Swaps in a minibinder against a Flavobacteriales rhodanese domain

A phenylalanine on a short helix marked one end of the site on the target, a rhodanese domain-containing protein from Flavobacteriales. From there the surface ran past a lysine and serine loop and along a helix bearing arginine, asparagines, leucines, a cysteine and a glutamate. The binder was a helical minibinder of 73 residues. Every structure and outcome below came from computation, and nothing was measured.

Target sequence: MKTICPKECKLKMQDNPSLKVVDIREAFEYEFCNLGNVHIPMQDFLDNVDSLDKTKTYVLMCKSGNRASALANLLICEKGLNNILVMEGGIMGWKEKNDPSLNIE

Starting binder sequence: QSPRERARRGLRGLMRYAAYLDVGRPDYYDQIDEEFSEEDMRDALAVFPPEQQPELARQFRELREEVRRRRRQ

The predicted pose of the binder on its target:
């Protein structure tokens, strides 16, 4: 399971249209605060993994990184995927490194 | 059950523990298996590179202990 720090992720998003950040948090979390990313709750992402575009790299983002890490490891175990990254520290890590003004409560 | 299938069960358990800690919703209690044993943990960890296993084991035990602590409330 591979990770990416939020600062590097932000830079790569600017120049890499094949890199997609996916917010895997629950709907109420996303509605409260989000980064405008694609939103696919964790279970829905797992249920639809066979429809992923293999030419893309998906960066999974949750609150703290823990849910994303567990999901990524399960996907590697079940499907052998090599196009999944985990955002270090989740949206909390993004707040810390990129945007301290975020309110994630 | 094959070793790979036991690892999948352990990882799904970890996903539920992580979701519970992040979300804090009581309905996740009903889906957490208290049988996530040290054996389950060992089997789940075996699919990871050996250099990652000690830190992951620590994280898994911390999550399990935190769930147990919240259940005692």
């Amino acid at each position: 399971m591979k990770t990416i720090c939020p600062k590097e992720c932000k830079l790569k998003m600017q120049d890499n249209p094949s890199l997609k950040v996916v917010d895997i948090r629950e709907a109420f979390e996303y509605e409260f605060c989000n980064l405008g990313n694609v939103h696919i709750p964790m279970q829905d992402f797992l249920d639809n993994v066979d429809s992923l575009d293999k030419t893309k790299t998906y960066v999974l983002m949750c609150k703290s990184g823990n849910r994303a890490s567990a999901l990524a490891n399960l996907l590697i175990c079940e499907k052998g995927l090599n196009n999944i990254l985990v955002m270090e520290g989740g949206i909390m890590g993004w707040k810390e490194k990129n945007d301290p003004s975020l309110n994630i409560e | 059950q094959s070793p790979r299938e036991r690892a999948r069960r352990g990882l799904r358990g970890l996903m539920r523990y992580a979701a519970y800690l992040d979300v804090g919703r009581p309905d996740y209690y009903d889906q957490i298996d208290e049988e996530f044993s040290e054996e389950d943990m060992r089997d789940a960890l075996a699919v990871f590179p050996p250099e990652q296993q000690p830190e992951l084991a620590r994280q898994f035990r911390e999550l399990r202990e935190e769930v147990r602590r919240r259940r005692r409330q």

In the starting model, the binder's first helix lay along the site, with Arg4 at the target's Cys77, Met15 among its nonpolar side chains, Asp22 at its Arg67 and Val23 on its Phe28. Each round applied one or two swaps to the incumbent, the best design so far, and was judged against it.

Round 1. Y17D was predicted to be deleterious. Tyr17, in the binder's first helix, had no steady contact with the target, yet with aspartate there the complex could not be modelled with confidence. Lost contacts at this position could not explain that. The ring may have supported the binder's own fold, and aspartate is also a poor helix former. The starting design remained the incumbent.

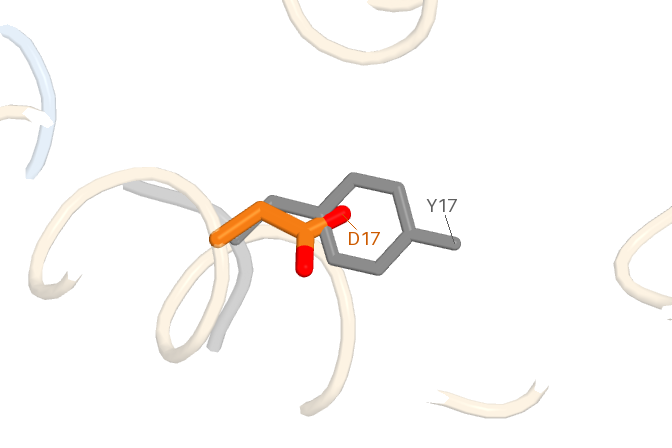
The Y17D swap, with the old side chain in gray and the new one in orange; target residues, blue in these close-ups, are too distant to appear here. Each close-up shows one of several predicted models, with close polar atoms joined by dashes; a bond that most other predictions lack is treated as absent in the text.

Round 2. V23T improved predicted binding. Val23, late in the binder's first helix, had packed on the target's Phe28, and threonine did the same. Threonine keeps valine's branched shape but trades a methyl for a hydroxyl, which may have suited a spot bordered by charged residues, although no new hydrogen bond to the target appeared. Elsewhere, binder Val47 gained the target's Asn73, binder Phe48 moved from Asn73 to Ser69, and binder Leu11 left Cys77. The swap was carried forward.

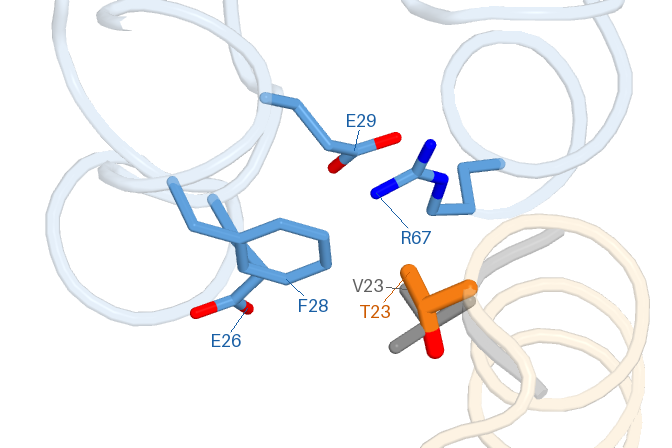
V23T beside the target's Glu26, Phe28, Glu29 and Arg67.

Round 3. For D22T, the predicted effect was strongly negative. Asp22 of the binder's first helix had packed on the target's Lys63 and Arg67, hydrogen-bonded to Ser64 and formed a salt bridge with Arg67. With threonine, no reliable placement of the binder emerged. A neutral side chain cannot pair with arginine as a carboxylate does, so the negative charge probably helped anchor this end of the helix. Asp22 stayed.

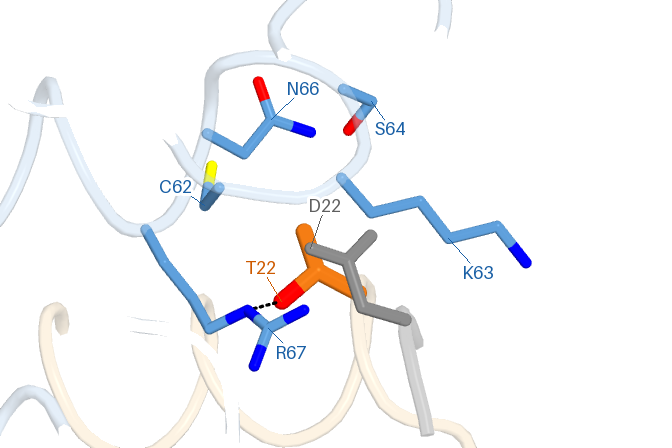
D22T with the target's Cys62, Lys63, Ser64, Asn66 and Arg67.

Round 4. T23F and F48Y together sharply reduced predicted binding. Binder Thr23 had rested on the target's Phe28, and Phe48, in the loop after the binder's second helix, on the target's Ser69. The double variant gave no trustworthy model of the complex. A ring at position 23 may have been too bulky, or the added hydroxyl at 48 may have fitted poorly, but the two could not be separated. Both were dropped.

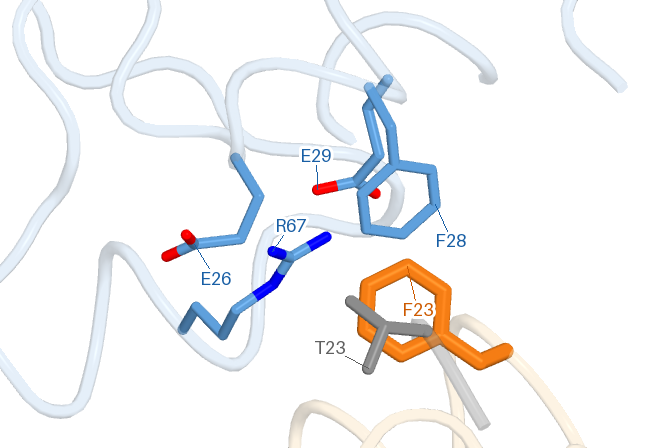
T23F near the target's Glu26, Phe28, Glu29 and Arg67.

Round 5. F48N was predicted to be beneficial. Where the binder's loop phenylalanine had only leaned on the target's Ser69, asparagine hydrogen-bonded to Asn73 and to the backbone of Met1. Binder Gln52 also bonded to that backbone, and binder Val47 moved from Asn73 onto the target's Ile76 and Cys77. A small amide apparently matched these polar groups better than a ring did, while letting its neighbour settle on nonpolar surface. This design became the incumbent.

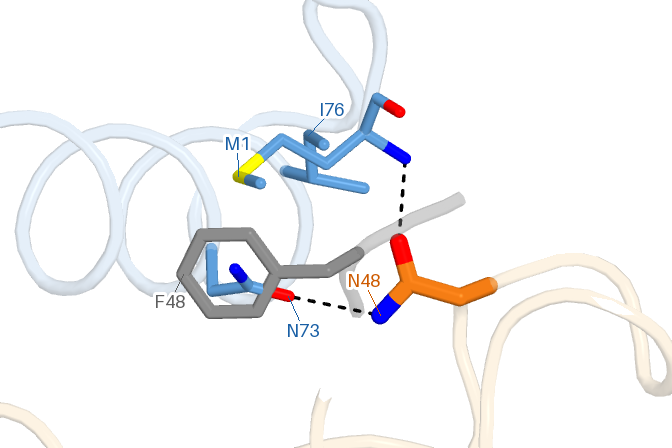
F48N, with the old binder laid onto the new pose, beside the target's Met1, Asn73 and Ile76.

Round 6. The pair R4K and A18T had a large negative predicted effect. Both lay in the binder's first helix. Arg4 had hydrogen-bonded to the backbone of the target's Cys77 and Glu78, whereas lysine merely packed on Cys77. Thr18 touched the target's Asn66 and Arg67 as alanine had, but binder Asp22 lost its bond to Ser64. Lysine lacks arginine's broad array of donors, and a branched residue at 18 may have nudged the helix away. Either could have been responsible, and neither was kept.

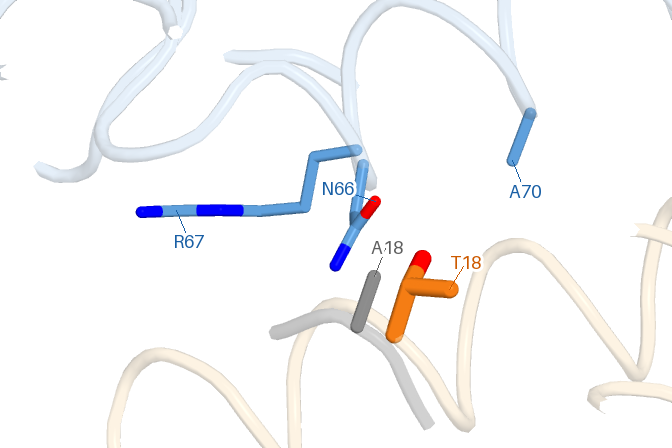
A18T against the target's Asn66, Arg67 and Ala70.

Round 7. Predicted binding fell steeply with A7M and M15F, both in the binder's first helix. Ala7 had only grazed the target's Cys77, and methionine packed on it. Met15 had reached the target's Met42, Ala70, Leu71 and Leu74; phenylalanine kept the first two and added Arg67, but lost both leucines. A rigid ring plausibly followed this hydrophobic patch less well than a flexible chain, though the swap at 7 may have contributed too. The incumbent stood.

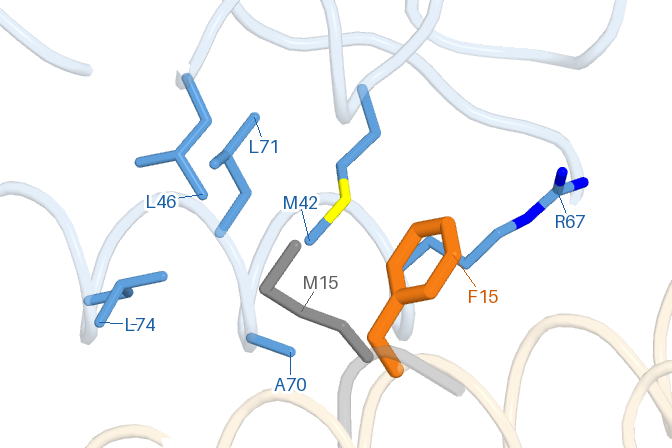
M15F among the target's Met42, Leu46, Arg67, Ala70, Leu71 and Leu74.

Round 8. R8F with L45I was predicted to be strongly deleterious. Arg8, in the binder's first helix, had packed on the target's Leu74 and Glu78 and formed a salt bridge with the latter. Phenylalanine lay on Cys77 and Glu78, with no charge to offer. Position 45, in the binder's second helix, had no steady target contact either way. Despite some new packing by binder Leu11 and Leu14, binder Val47 lost Ile76 and Asn48 lost its bond to Met1. The missing charge or altered packing within the binder could each have been the cause, and both swaps were discarded.

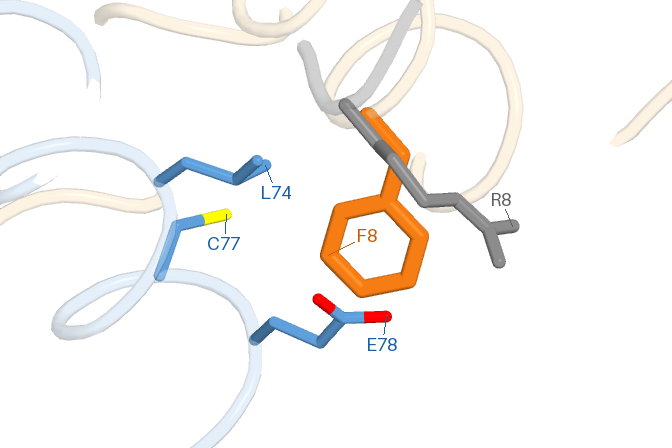
R8F next to the target's Leu74, Cys77 and Glu78.

Round 9. With Q52M and E55Q, both in the binder's third helix, predicted binding was improved. Gln52 had hydrogen-bonded to the backbone of the target's Met1, which methionine only brushed. Position 55 had no steady target contact before or after. Elsewhere, binder Leu14 gained packing on the target's Ala70 and binder Gln59 bonded to the backbone of Asn66, while binder Phe60 left Ser69. The gain may have come from a small reseating of the helices, with neither swap creditable alone. Both entered the incumbent.

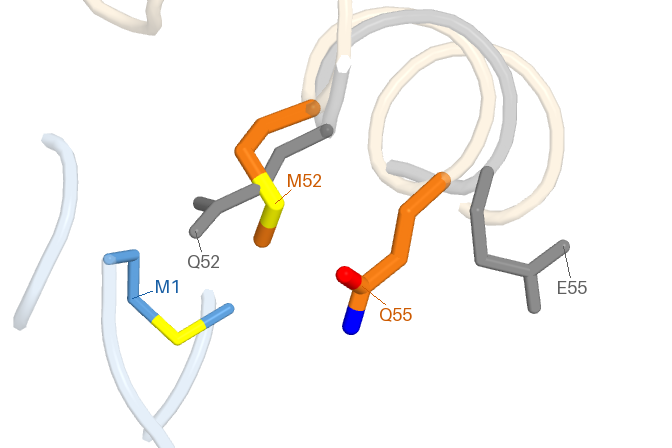
Q52M and E55Q, with the target's Met1.

Round 10. The predicted effect of D30P and R58A was positive. Neither position 30, in the loop after the binder's first helix, nor position 58, in its third helix, touched the target steadily before or after, so the contacts did not explain the result. Proline can stiffen a loop and alanine favors helices, which may have steadied the fold. Both swaps were carried forward.

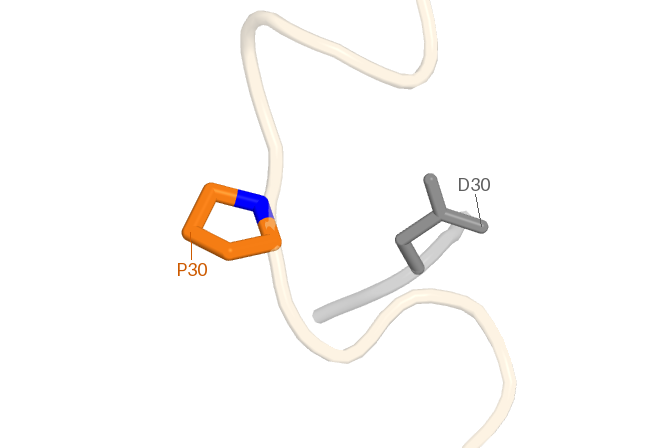
D30P, with the old binder laid onto the new pose and no target residue near enough to draw.

Round 11. L56I greatly reduced predicted binding. Leucine and isoleucine at this position in the binder's third helix both packed on the target's Asn73. However, binder Val47 lost Ile76, and binder Asn48 and Gln59 lost their bonds to the backbones of Met1 and Asn66. Branching closer to the main chain may have shifted the helix enough to disturb these neighbours. Leu56 was retained.

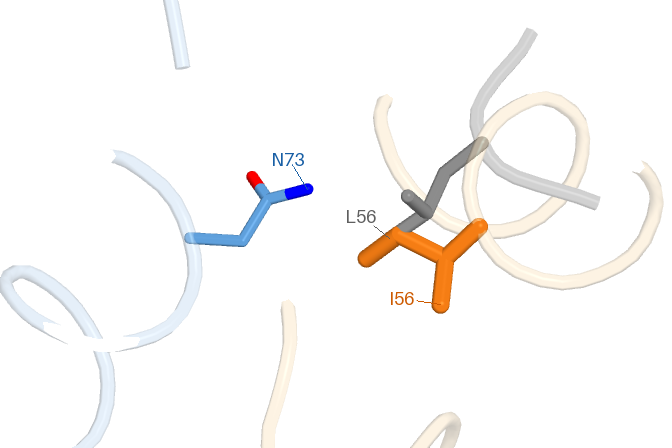
L56I beside the target's Asn73.

Round 12. L14Q was predicted to be highly deleterious. Glutamine still packed on the target's Ala70, as Leu14 of the binder's first helix had. Binder Val47, though, came off Ile76 and Cys77, and Asn48 lost its bond to Met1. New contacts from binder Leu11 to Cys77 and from Arg12 to Glu78 did not compensate. The leucine probably helped hold the binder's helices together, a role poorly suited to a polar amide. The incumbent was unchanged.

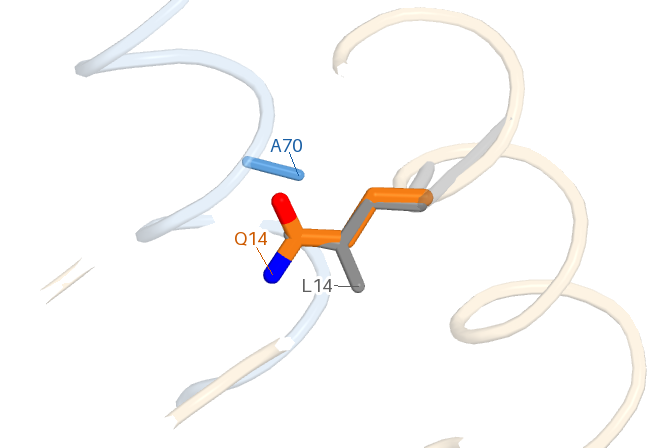
L14Q facing the target's Ala70.

Round 13. Combining R8G with L14Q also gave a large drop in predicted binding. Glycine barely reached the target's Leu74, Cys77 and Glu78, and binder Arg12 took over the salt bridge to Glu78. Gln14 stayed on Ala70, while binder Leu56 lost Asn73 and Gln59 lost its bonds to Asn66. Since L14Q had been very costly alone, this round said little about glycine at 8. Neither swap was adopted.

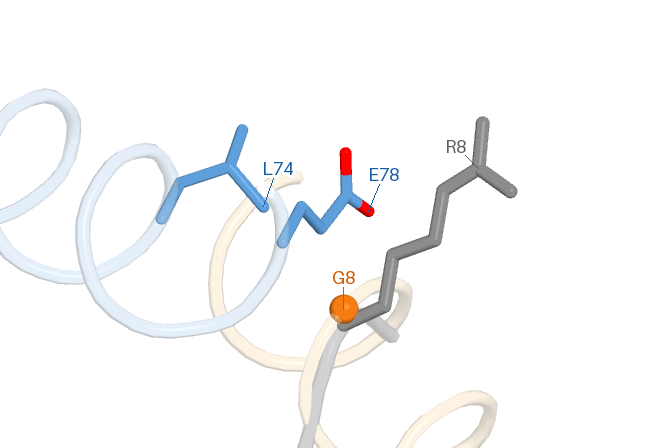
R8G with the target's Leu74 and Glu78.

Round 14. Q53R had a negative predicted effect. This position in the binder's third helix made no steady target contact with either side chain. Binder Leu56 lost the target's Asn73 and Gln59 lost the backbone of Asn66, while binder Arg12, Ala44 and Phe60 gained contacts with Glu78, Asn73 and Ser69, respectively. The effect appeared indirect, and its cause was unclear. Gln53 stayed.

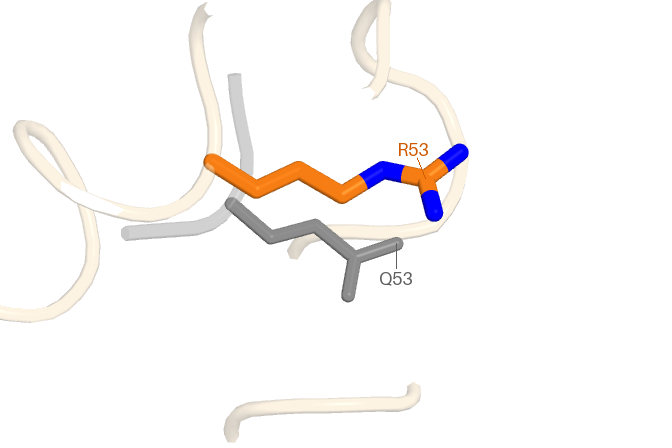
Q53R, with no target residue close enough to be shown.

Round 15. Predicted binding was reduced by R8G and L56I together. Binder Gly8 scarcely touched the target's Leu74 and Glu78, and Arg12 again supplied the salt bridge. Binder Ile56 packed on the target's Met1 instead of Asn73. Binder Phe60 gained Ser69 and Ala70, but Leu14 lost Ala70 and Gln59 lost the backbone of Asn66. The setback was smaller than with L56I alone, hinting that Arg8 was not indispensable when another arginine could reach Glu78. The pair was set aside.

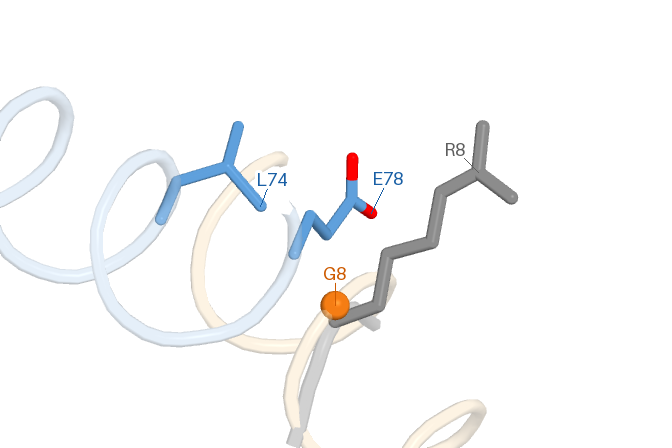
R8G near the target's Leu74 and Glu78.

Round 16. L11V was predicted to be strongly deleterious. Leu11, in the binder's first helix, had packed on the target's Asn73 and Leu74, whereas the shorter valine met Ala70 and Leu74. Binder Arg8, Leu14 and Leu56 lost their packing on Leu74, Ala70 and Asn73, respectively. New polar contacts, including binder Arg25 to the target's Glu26, did not offset this. Leucine's reach probably set the spacing between the binder and the target helix, and it was kept.

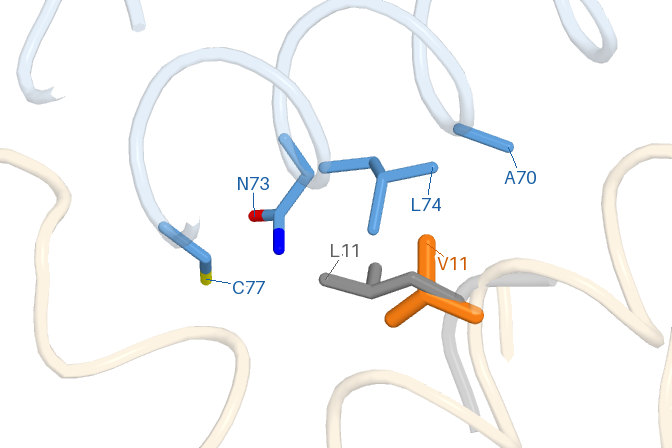
L11V among the target's Ala70, Asn73, Leu74 and Cys77.

The best design overall was the incumbent from round 10, carrying V23T, D30P, F48N, Q52M, E55Q and R58A. Its interface was modelled with confidence, and its predicted binding was far better than that of the start.

Final binder sequence: QSPRERARRGLRGLMRYAAYLDTGRPDYYPQIDEEFSEEDMRDALAVNPPEMQPQLAAQFRELREEVRRRRRQ

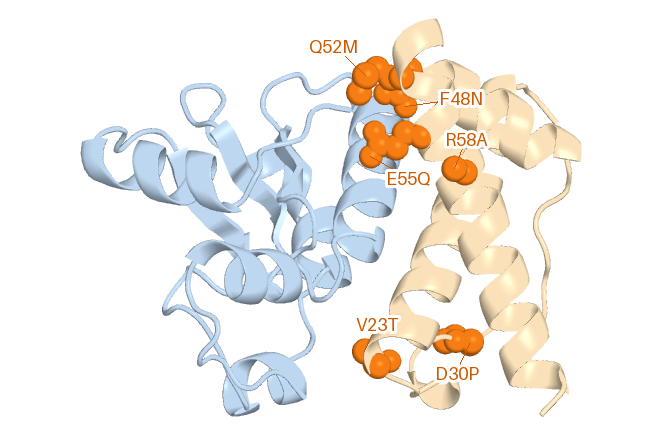
The final complex, with the target in pale blue, the binder in pale orange and the side chains that differ from the start as orange spheres.

The predictions favored a first helix with a hydrophobic middle and charged ends. In the middle, binder Leu11, Leu14 and Met15 covered the target's Ala70, Leu74 and their neighbours, with a small Ala18 beside Asn66 and Arg67. At one end, binder Asp22 engaged the target's Lys63, Ser64 and Arg67, and a compact Thr23 rested on Phe28. At the other, binder Arg4 and Arg8 met the backbone and side chain of the target's Glu78, though neither arginine was tested alone. Alongside this helix, the predictions favored a small amide at binder position 48 for the target's Met1 and Asn73, with binder Val47 on Ile76 and Cys77, Leu56 on Asn73, and Gln59 bonding to Asn66 and Ser69.

The changes to avoid, by these predictions, were threonine in place of the charged Asp22, valine at 11, glutamine at 14 and isoleucine at 56, along with aspartate at 17 and arginine at 53, despite their lack of steady target contact. New aromatic rings at binder positions 8, 15 and 23 also fared poorly, but only in paired swaps, so the case against them was less certain.